# Fitting a helical minibinder to a sheet bordered by charge

The site on this target, a cytosolic protein from Bacillaceae, poses a mixed chemical problem. Its β-strands expose hydrophobic side chains, but acidic residues lie among and around them, so a binder must cover the greasy surface without leaving carboxylates stripped of both water and partners. No assay stands behind what follows: the structures and all effects on binding are a model's predictions.

Target sequence: MGLLTRFNRICETSDKNKLPELRTHYYKANSAKAFAAVEEVLRSIPNCRIVNISKEHGEVSAELPSPHSFLVVTIVAVQPNETAVDFIISSERTSLTGMFPSLKKQAVALYQELDQKLPYLSKGKP

Starting minibinder, 77 residues: SLLFLEFYARQLANFADAYREQGINPEQSPEFQAIRAELAELVGGQIEKMAEREREYERRLRRLRGEPPSEDDEDDQ

Here is the predicted structure of the unmutated complex.
């Protein structure tokens, strides 16, 4: 945790995230609907490339532009009609230091798009 | 899962390349070895978080099917 945090190359969302805007979003939707919405959001981003899809494990990976980054999305049902969506985003630059503020903006923008396509329920579950 | 392993591999390669650009052999760098360990912990934590959510969801499904209502008092499997 210490070295990775100091380099600021990785941004992740989580239920108890220190930053409220990076707390996990929960949607009133089953996992299939949430998965489809995630795919739709990613396909709508110019120059975004979906790398792998694993519906079985509720995972999607993609390369994002501006900045060039690698994203893994997790889509996990917590009840039949309640699904959590999380992101982890890392810089694809070779320098030791990353661009955490830009990675954070990418995560927030993804949530903003998803909130428009799915019935937003809550964020974070302590 | 396979996607978190891909995440791990990409980040490890990017860090290794950053050290090589500075003329440092990452395989002989204690700092790089520590980064590798921290990255493995991050990836392992993500995998475990998903597994725990899956176990919790299974327990909640069992409650919805009318199985015993004592979930509040104990952990099940």
């Amino acid at each position: 945790m210490g070295l990775l945090t100091r380099f600021n190359r990785i941004c992740e969302t989580s239920d108890k995230n220190k930053l409220p805007e990076l707390r996990t979003h929960y949607y009133k939707a089953n996992s299939a609907k949430a998965f489809a919405a995630v795919e739709e959001v990613l396909r709508s981003i110019p120059n975004c490339r979906i790398v792998n899809i694993s519906k079985e494990h509720g995972e999607v990976s993609a390369e994002l532009p501006s900045p060039h980054s690698f994203l893994v999305v997790t889509i996990v049902a917590v009840q039949p009609n309640e699904t959590a969506v999380d992101f982890i985003i890392s810089s694809e630059r070779t320098s030791l230091t990353g661009m955490f503020p830009s990675l954070k903006k990418q995560a927030v923008a993804l949530y903003q798009e998803l909130d428009q396509k799915l019935p937003y329920l809550s964020k974070g579950k302590p | 899962s396979l996607l978190f392993l891909e995440f791990y591999a990409r980040q490890l390669a990017n860090f290794a390349d950053a050290y090589r650009e500075q003329g440092i052999n990452p395989e002989q760098s204690p700092e790089f070895q520590a980064i590798r360990a921290e990255l493995a912990e991050l990836v392992g934590g993500q995998i475990e978080k998903m597994a725990e959510r899956e176990r919790e969801y299974e327990r909640r499904l069992r409650r919805l099917r009318g199985e015993p209502p004592s979930e509040d008092d104990e952990d099940d499997q």

The binder lays two helices across the site. On helix 1, binder L3, F4 and F7 rest on the sheet, while R10 reaches target E63 and E92. Helix 2 runs from the target's N-terminal helix, past its E12, D15 and D86, to its loop at P80. Each trial modifies the best design so far and is judged against it.

## The polar flank of helix 1

Trial 1 makes S1H and E6I, and in their presence predicted binding appears diminished. Binder H1 keeps the serine's hydrogen bond to target E59 and adds contact with target H57. Binder I6 still touches target F70 but cannot hydrogen-bond to target N52 as the glutamate does. That loss is a plausible cause, though the substitutions are not separated.

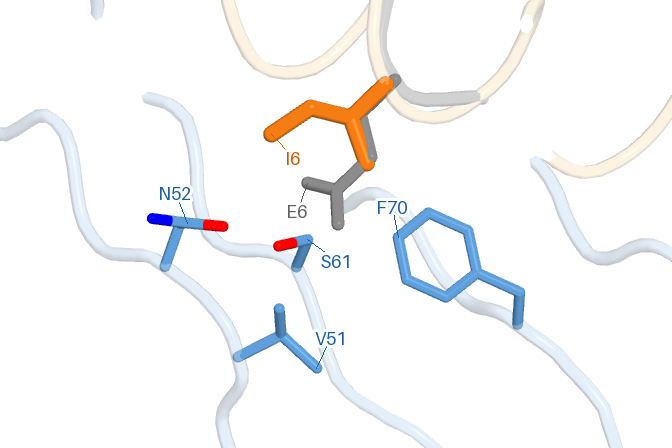
E6I near target V51, N52, S61 and F70, with the old side chain gray, the new one orange and target residues blue. The close-ups each come from a single predicted structure, whose polar contacts are dashed; the text follows the consensus of the predictions, so the two can differ.

Trial 2 pairs R10I with F15T, which, according to the structural model, greatly decreases binding. The variant has no reliable placement, so we can only read what is removed. Binder R10 forms salt bridges with target E63 and E92, and binder F15 lies against target L4, F7, R9 and L96. Shorter, β-branched residues probably replace neither the charge nor the ring's broad surface.

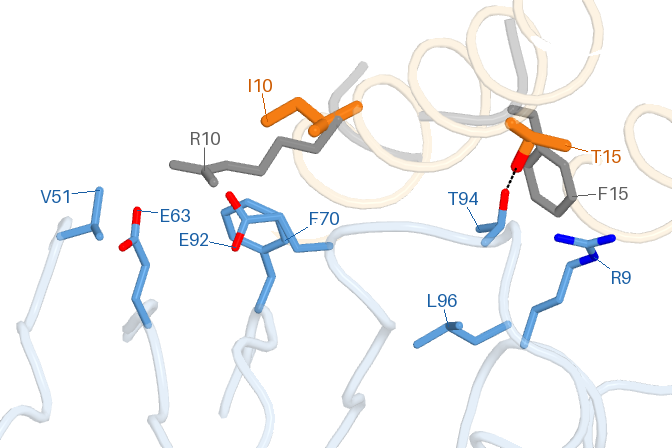
R10I and F15T with target R9, E63, F70, E92 and L96.

## Helix 2 along the acidic edge

Trial 3 is K49T alone, and on this prediction it would make binding far weaker. Binder K49 pairs with target D86, whereas the threonine variant yields no trustworthy complex. Threonine lacks the lysine's charge and reach and is also less comfortable in a helix, so the missing salt bridge need not be the whole explanation.

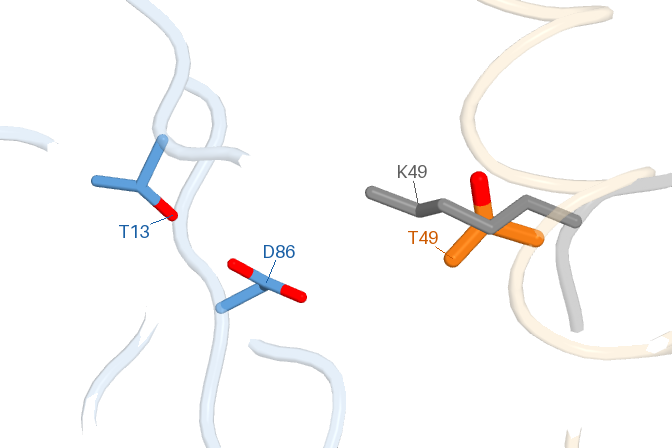
K49T, laid onto the earlier design's pose, beside target T13 and D86.

In trial 4, the I35R and R53Y variant's modelled binding falls far short of the best design so far. Binder I35 normally meets target L3 and F7, an unwelcoming spot for a charge. Binder R53 bridges target D15 and D86 and hydrogen-bonds to target Y26, a network that neutral tyrosine is unlikely to reproduce. With the new arrangement uncertain, either substitution could be responsible.

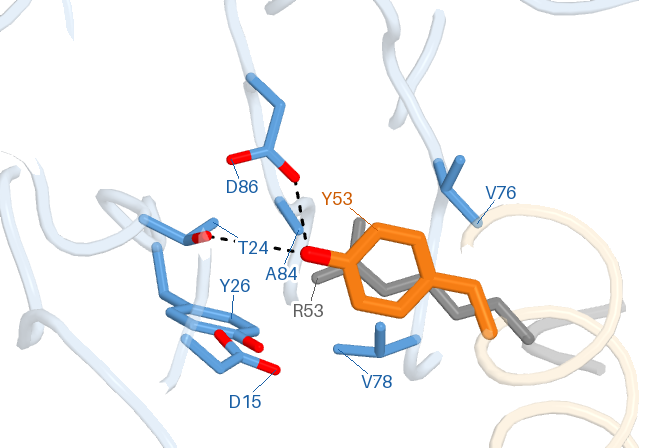
R53Y among target D15, T24, Y26, V76 and D86.

## Both helices over the sheet

Trial 5 combines E6V and L42P, and the computed interaction loses much of its strength. Valine gives up the group with which binder E6 bonds to target N52, while proline replaces a leucine seated against target L4, I10 and I88. No dependable pose emerges. Proline lacks the amide hydrogen a helix needs, so distortion of helix 2 is a reasonable suspicion.

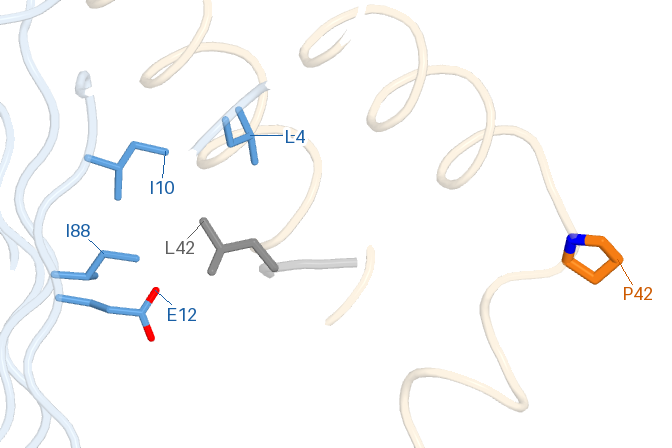
L42P, superposed on the earlier pose, with target L4, I10, E12 and I88.

With Q11F and R53Y in trial 6, the binder's predicted hold is much weaker. Binder Q11 hydrogen-bonds to target S90 and E92, which a phenyl ring cannot do, and tyrosine again removes the charge facing target D15 and D86. The model cannot seat this variant with confidence. Suspicion of R53Y grows, but both of its appearances include another substitution.

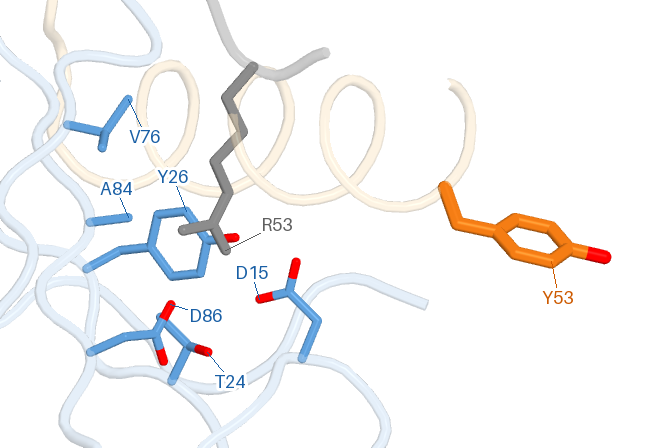
R53Y, placed on the earlier pose, near target D15, Y26, A84 and D86.

Trial 7 introduces E6R and Q11R, and in their presence modelled binding appears sharply diminished. The original residues hydrogen-bond to target N52, S90 and E92; the arginines' contacts cannot be read reliably. They flank binder R10, already close to target R49, so crowding of bulk and positive charge may be the trouble. The starting design remains the best so far.

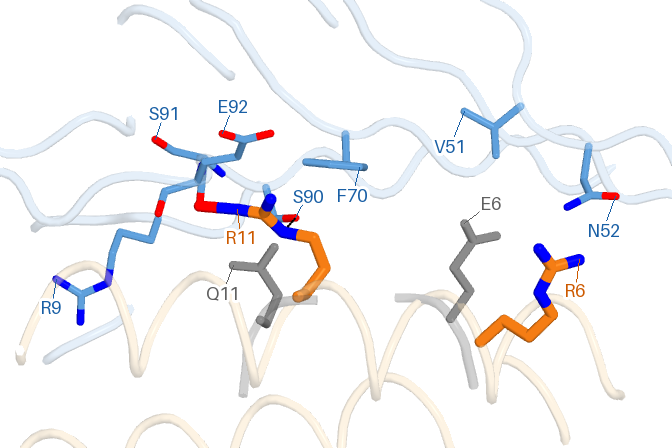
Q11R and E6R with target R9, N52, F70, S90 and E92.

Trial 8 makes I35V and Q46K, and according to the structural model the pair increases binding. Binder V35 retains the isoleucine's contacts with target L3 and F7. At binder position 46, a hydrogen bond to target E12 becomes a salt bridge. Elsewhere, binder E31 reaches target L3, and binder K49 pairs with target D15. Better charge matching is the likeliest explanation, although the valine may contribute. Both substitutions are carried forward.

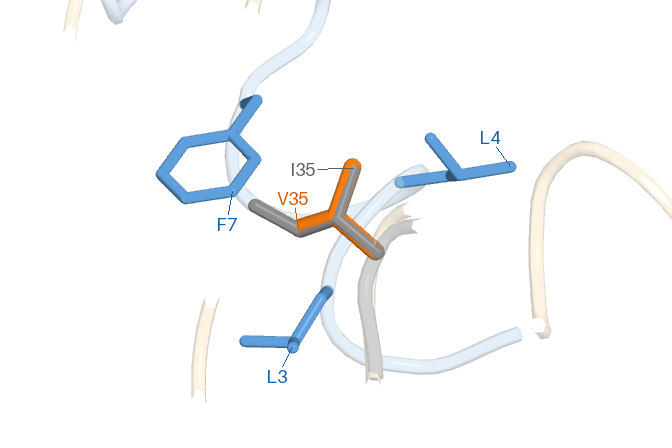
I35V against target L3, L4 and F7.

Trial 9 tests N14M, which on this prediction would make binding weaker. On helix 1, binder N14 hydrogen-bonds to target E92 and the backbone of target S91. Methionine instead lies along target E92, R93 and T94. This polar stretch seems to reward a well-aimed amide more than nonpolar contact, and the asparagine stays.

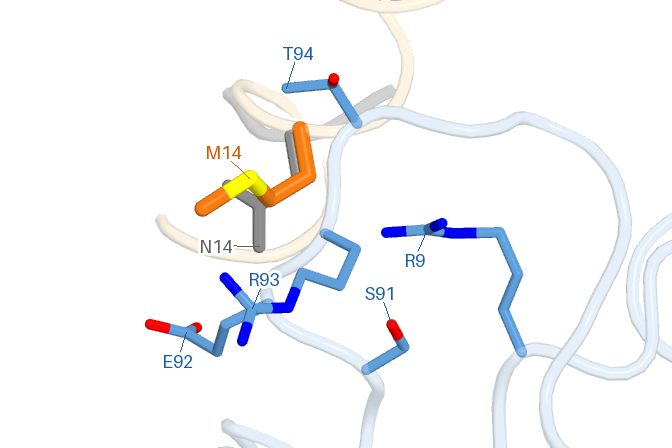
N14M beside target S91, E92, R93 and T94.

In trial 10, the M50I variant's predicted binding roughly parallels that of the best design so far. Binder M50 stretches from helix 2 over target E59, T74 and V76. Isoleucine reaches only T74, and binder V35 loses touch with target F7. The thinner packing costs little, which suggests some tolerance here, but methionine is retained.

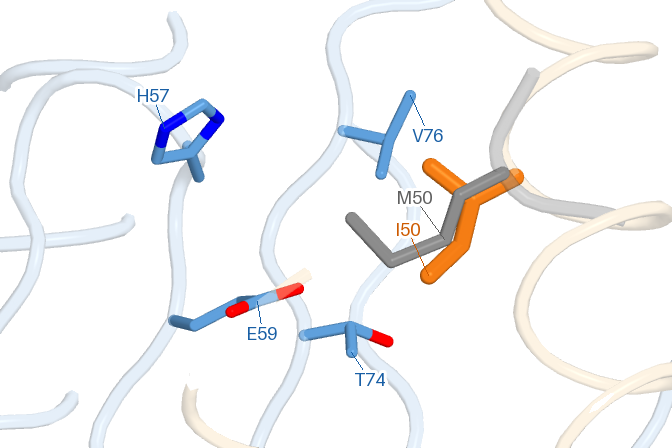
M50I with target H57, E59, T74 and V76.

## The target's N-terminal helix and the aromatic contacts

Trial 11 brings E38I and Y57I, and the modelled interaction loses a great deal of strength. Binder E38 accepts hydrogen bonds from the backbone of target G2, L3 and L4, capping the exposed amides at the start of that helix. Isoleucine merely rests against target M1 and L4. Binder Y57 covers target A77 through P80, whereas I57 only grazes target V76 and A77. Binder V35, L42 and K49 also lose contacts. Helix 2 appears loosened at two distant points, and the blame cannot be divided.

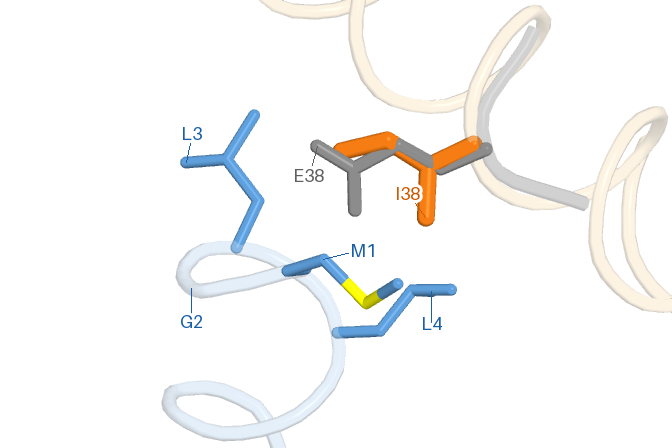
E38I at target M1, G2, L3 and L4.

In the F7H variant of trial 12, the binder's computed hold is far weaker. Binder F7 sits among target I10, F70, V72, I88 and S90. Histidine keeps most of those neighbours and hydrogen-bonds to S90, but loses I10, while binder F4 comes away from target V72 and T74. New hydrogen bonds elsewhere do not compensate. Presumably this hydrophobic patch repays the burial of a phenyl ring much better than that of a polar imidazole.

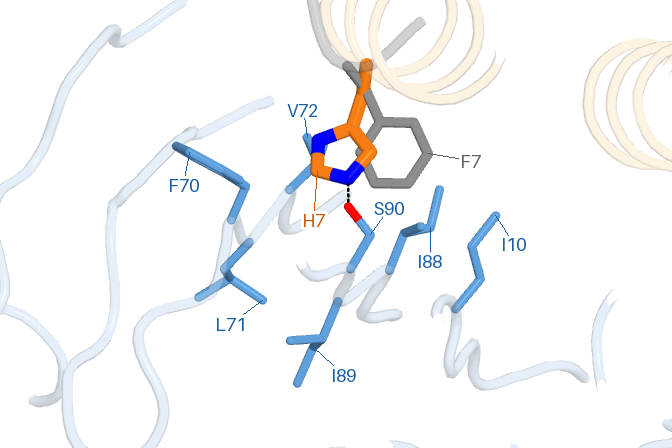
F7H among target I10, F70, V72, I88 and S90.

Trial 13 joins L42P to K49E, and in their presence predicted binding appears greatly diminished. Proline again replaces the leucine facing target L4, I10 and I88, and glutamate reverses the charge that now pairs with target D15. The binder finds no convincing position. A disrupted helix, repulsion between acids, or both could account for that.

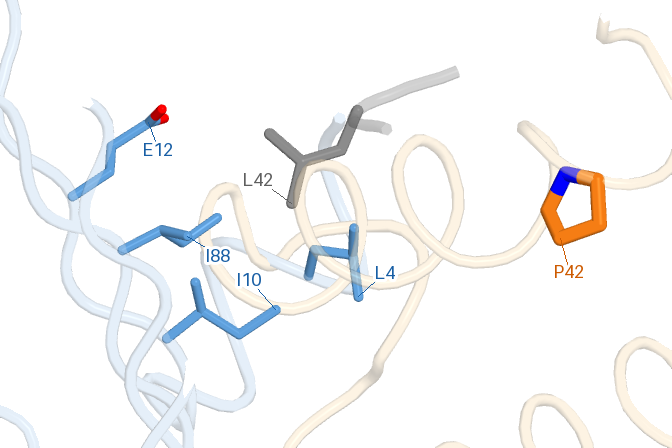
L42P, overlaid on the earlier pose, near target L4, I10, E12 and I88.

Trial 14 makes F4D and E38N, which according to the structural model decrease binding severely. Aspartate puts a negative charge where binder F4 lies on target V72 and T74, next to target E59. Asparagine offers the target's N-terminal helix a shorter, uncharged cap than binder E38. Both look unfavourable, but the complex is too uncertain to confirm either.

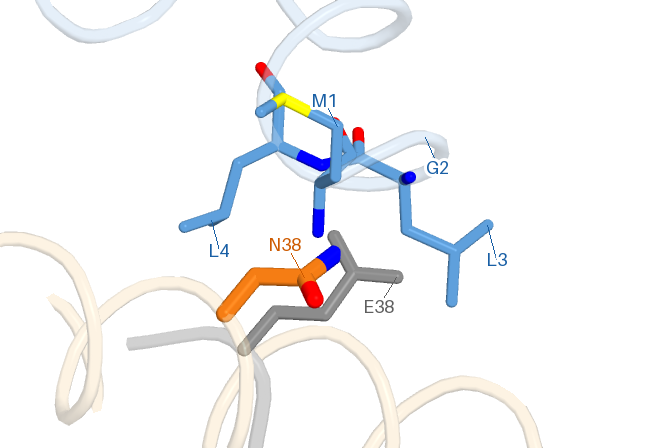
E38N, set on the earlier pose, with target M1, G2, L3 and L4.

## The hydrophobic patch and its rim

In trial 15, the Q11T and Y19F pair would, on this prediction, make binding stronger. Binder T11 gives up the glutamine's hydrogen bond to target E92, keeps one to target S90 and gains contact with target I10. Its hydroxyl and methyl seem suited to this boundary between polar and greasy surface. Binder F19 retains the tyrosine's contact with target L96 and adds target F7.

The neighbours adjust too: binder F7 trades target I10 for I89, and hydrogen bonds from binder N14 to target S91 and binder E21 to target T94 disappear. Improved packing may outweigh those losses, though neither substitution can claim the gain alone. Both are carried forward.

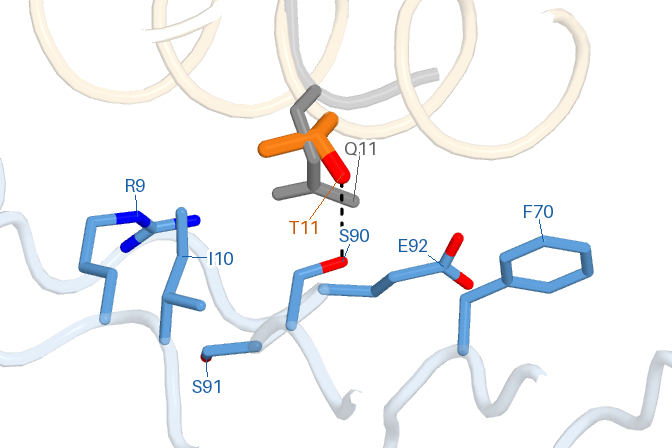
Q11T with target I10, F70, S90 and E92.

In trial 16, the L42K variant's modelled binding about matches the best design so far. Lysine keeps the leucine's contact with target L4 but exchanges target I10 and I88 for a salt bridge to target E12. The trade looks even, and leucine stays. Such tolerance suggests that any harm from proline here comes through the backbone.

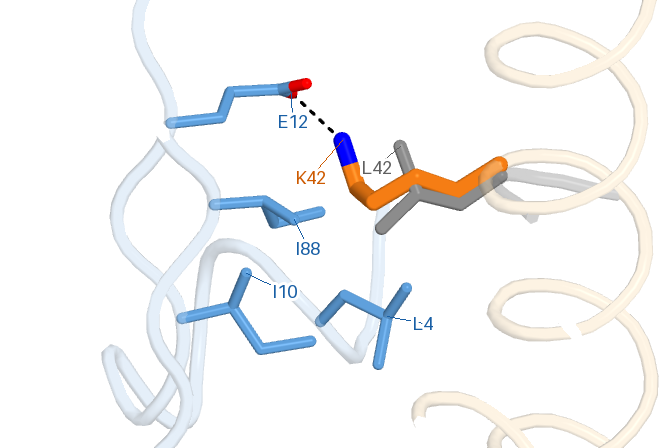
L42K between target L4, I10, E12 and I88.

## The outer loops and strands

Trial 17 is R60A, and the predicted interaction gains strength. Near the end of helix 2, binder R60 hydrogen-bonds to the backbone of target V78; alanine simply touches target Q79. Meanwhile binder R53 gains a hydrogen bond to target T24 and contact with target V78, and binder K46 reaches target I88. Removing a long side chain may let the helix settle more snugly. R60A is carried forward.

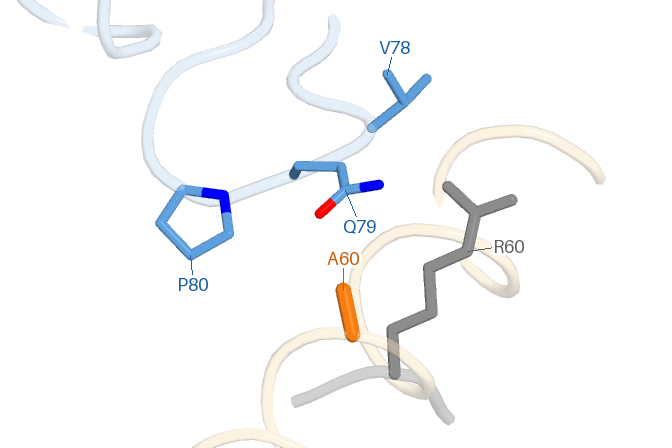
R60A beside target V78, Q79 and P80.

With F4W in trial 18, the binder's computed hold is essentially unchanged. Tryptophan preserves the phenylalanine's contacts with target V72 and T74, reaches target I88 and hydrogen-bonds to target E59. However, binder F7 loses target I89 and binder K46 loses target I88. The gains and losses may cancel, and phenylalanine is kept.

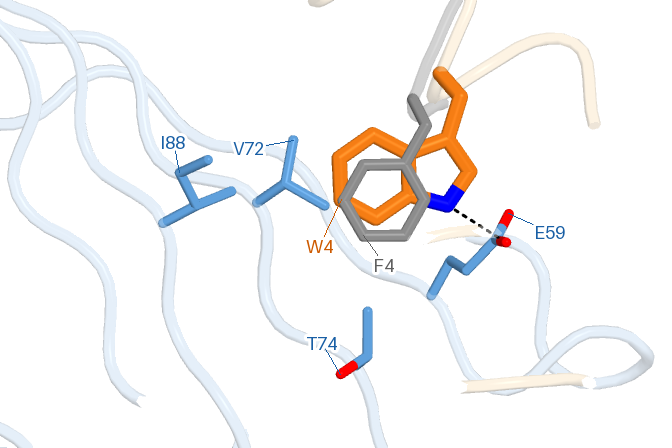
F4W with target E59, V72, T74 and I88.

Trial 19 combines A18I and K49R, and in their presence predicted binding appears largely unaffected. Binder I18 adds target R9 to the alanine's contact with target L96. Binder R49 finds no stable partner in place of the lysine's bridge to target D15. Binder N14 also loses its hydrogen bond to target E92, and binder F19 leaves target L96. Either the changes offset one another or these contacts matter little. Neither substitution is kept.

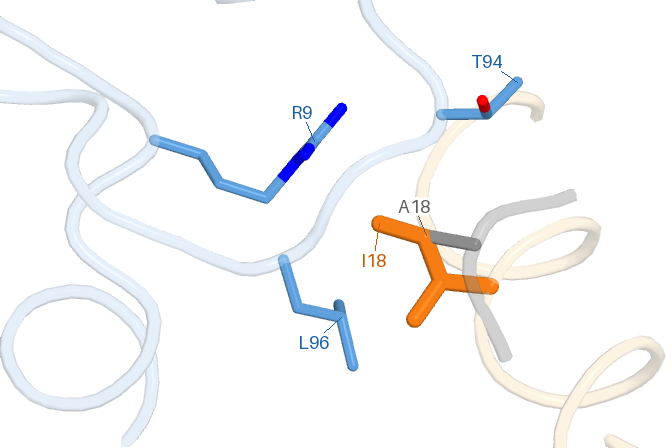
A18I near target R9, T94 and L96.

## The interface as a whole

The best design overall comes from trial 17 and carries Q11T, Y19F, I35V, Q46K and R60A. Its predicted binding ranks far above that of the start, and its interface is modelled with confidence.

Final sequence: SLLFLEFYARTLANFADAFREQGINPEQSPEFQAVRAELAELVGGKIEKMAEREREYERALRRLRGEPPSEDDEDDQ

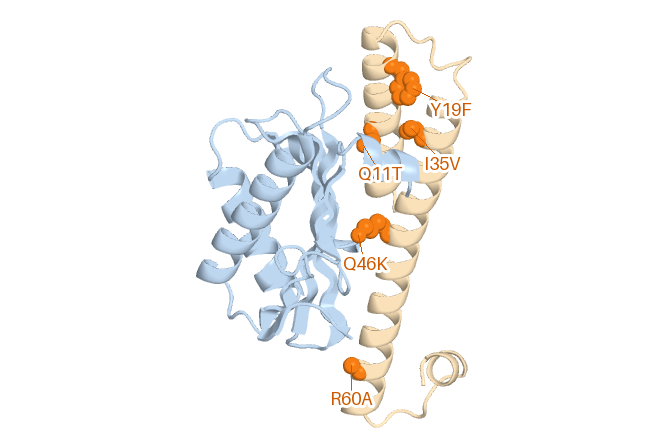
The whole final complex, with the target pale blue, the binder pale orange and the side chains that differ from the start as orange spheres.

The predictions favor a hydrophobic core on helix 1. The clearest case is binder F7, where histidine is a poor replacement, while binder position 4 accepts phenylalanine or tryptophan. Binder F15, F19 and V35 supply nonpolar surface to the target's N-terminal helix. Around that core, the favored design makes specific hydrogen bonds: binder E6 to target N52, T11 to target S90, N14 to target E92, and E38 to the target's exposed backbone amides.

The predictions also favor positive charges that each face an acid, with binder R10 at target E63 and E92, K46 at target E12, and R53 at target D15 and D86. Binder position 49 does best with a long basic residue, although its salt bridge seems dispensable. Beside the target's P80 loop, the preferred binder has aromatic Y57 and small A60. Many of these preferences rest on paired substitutions and are correspondingly less certain.

Binder positions 42 and 50 allow some latitude. What the models argue against is proline within helix 2, polar replacements for the rings on the sheet, acids facing the target's acids, and bulky or nonpolar side chains that displace a well-placed polar network.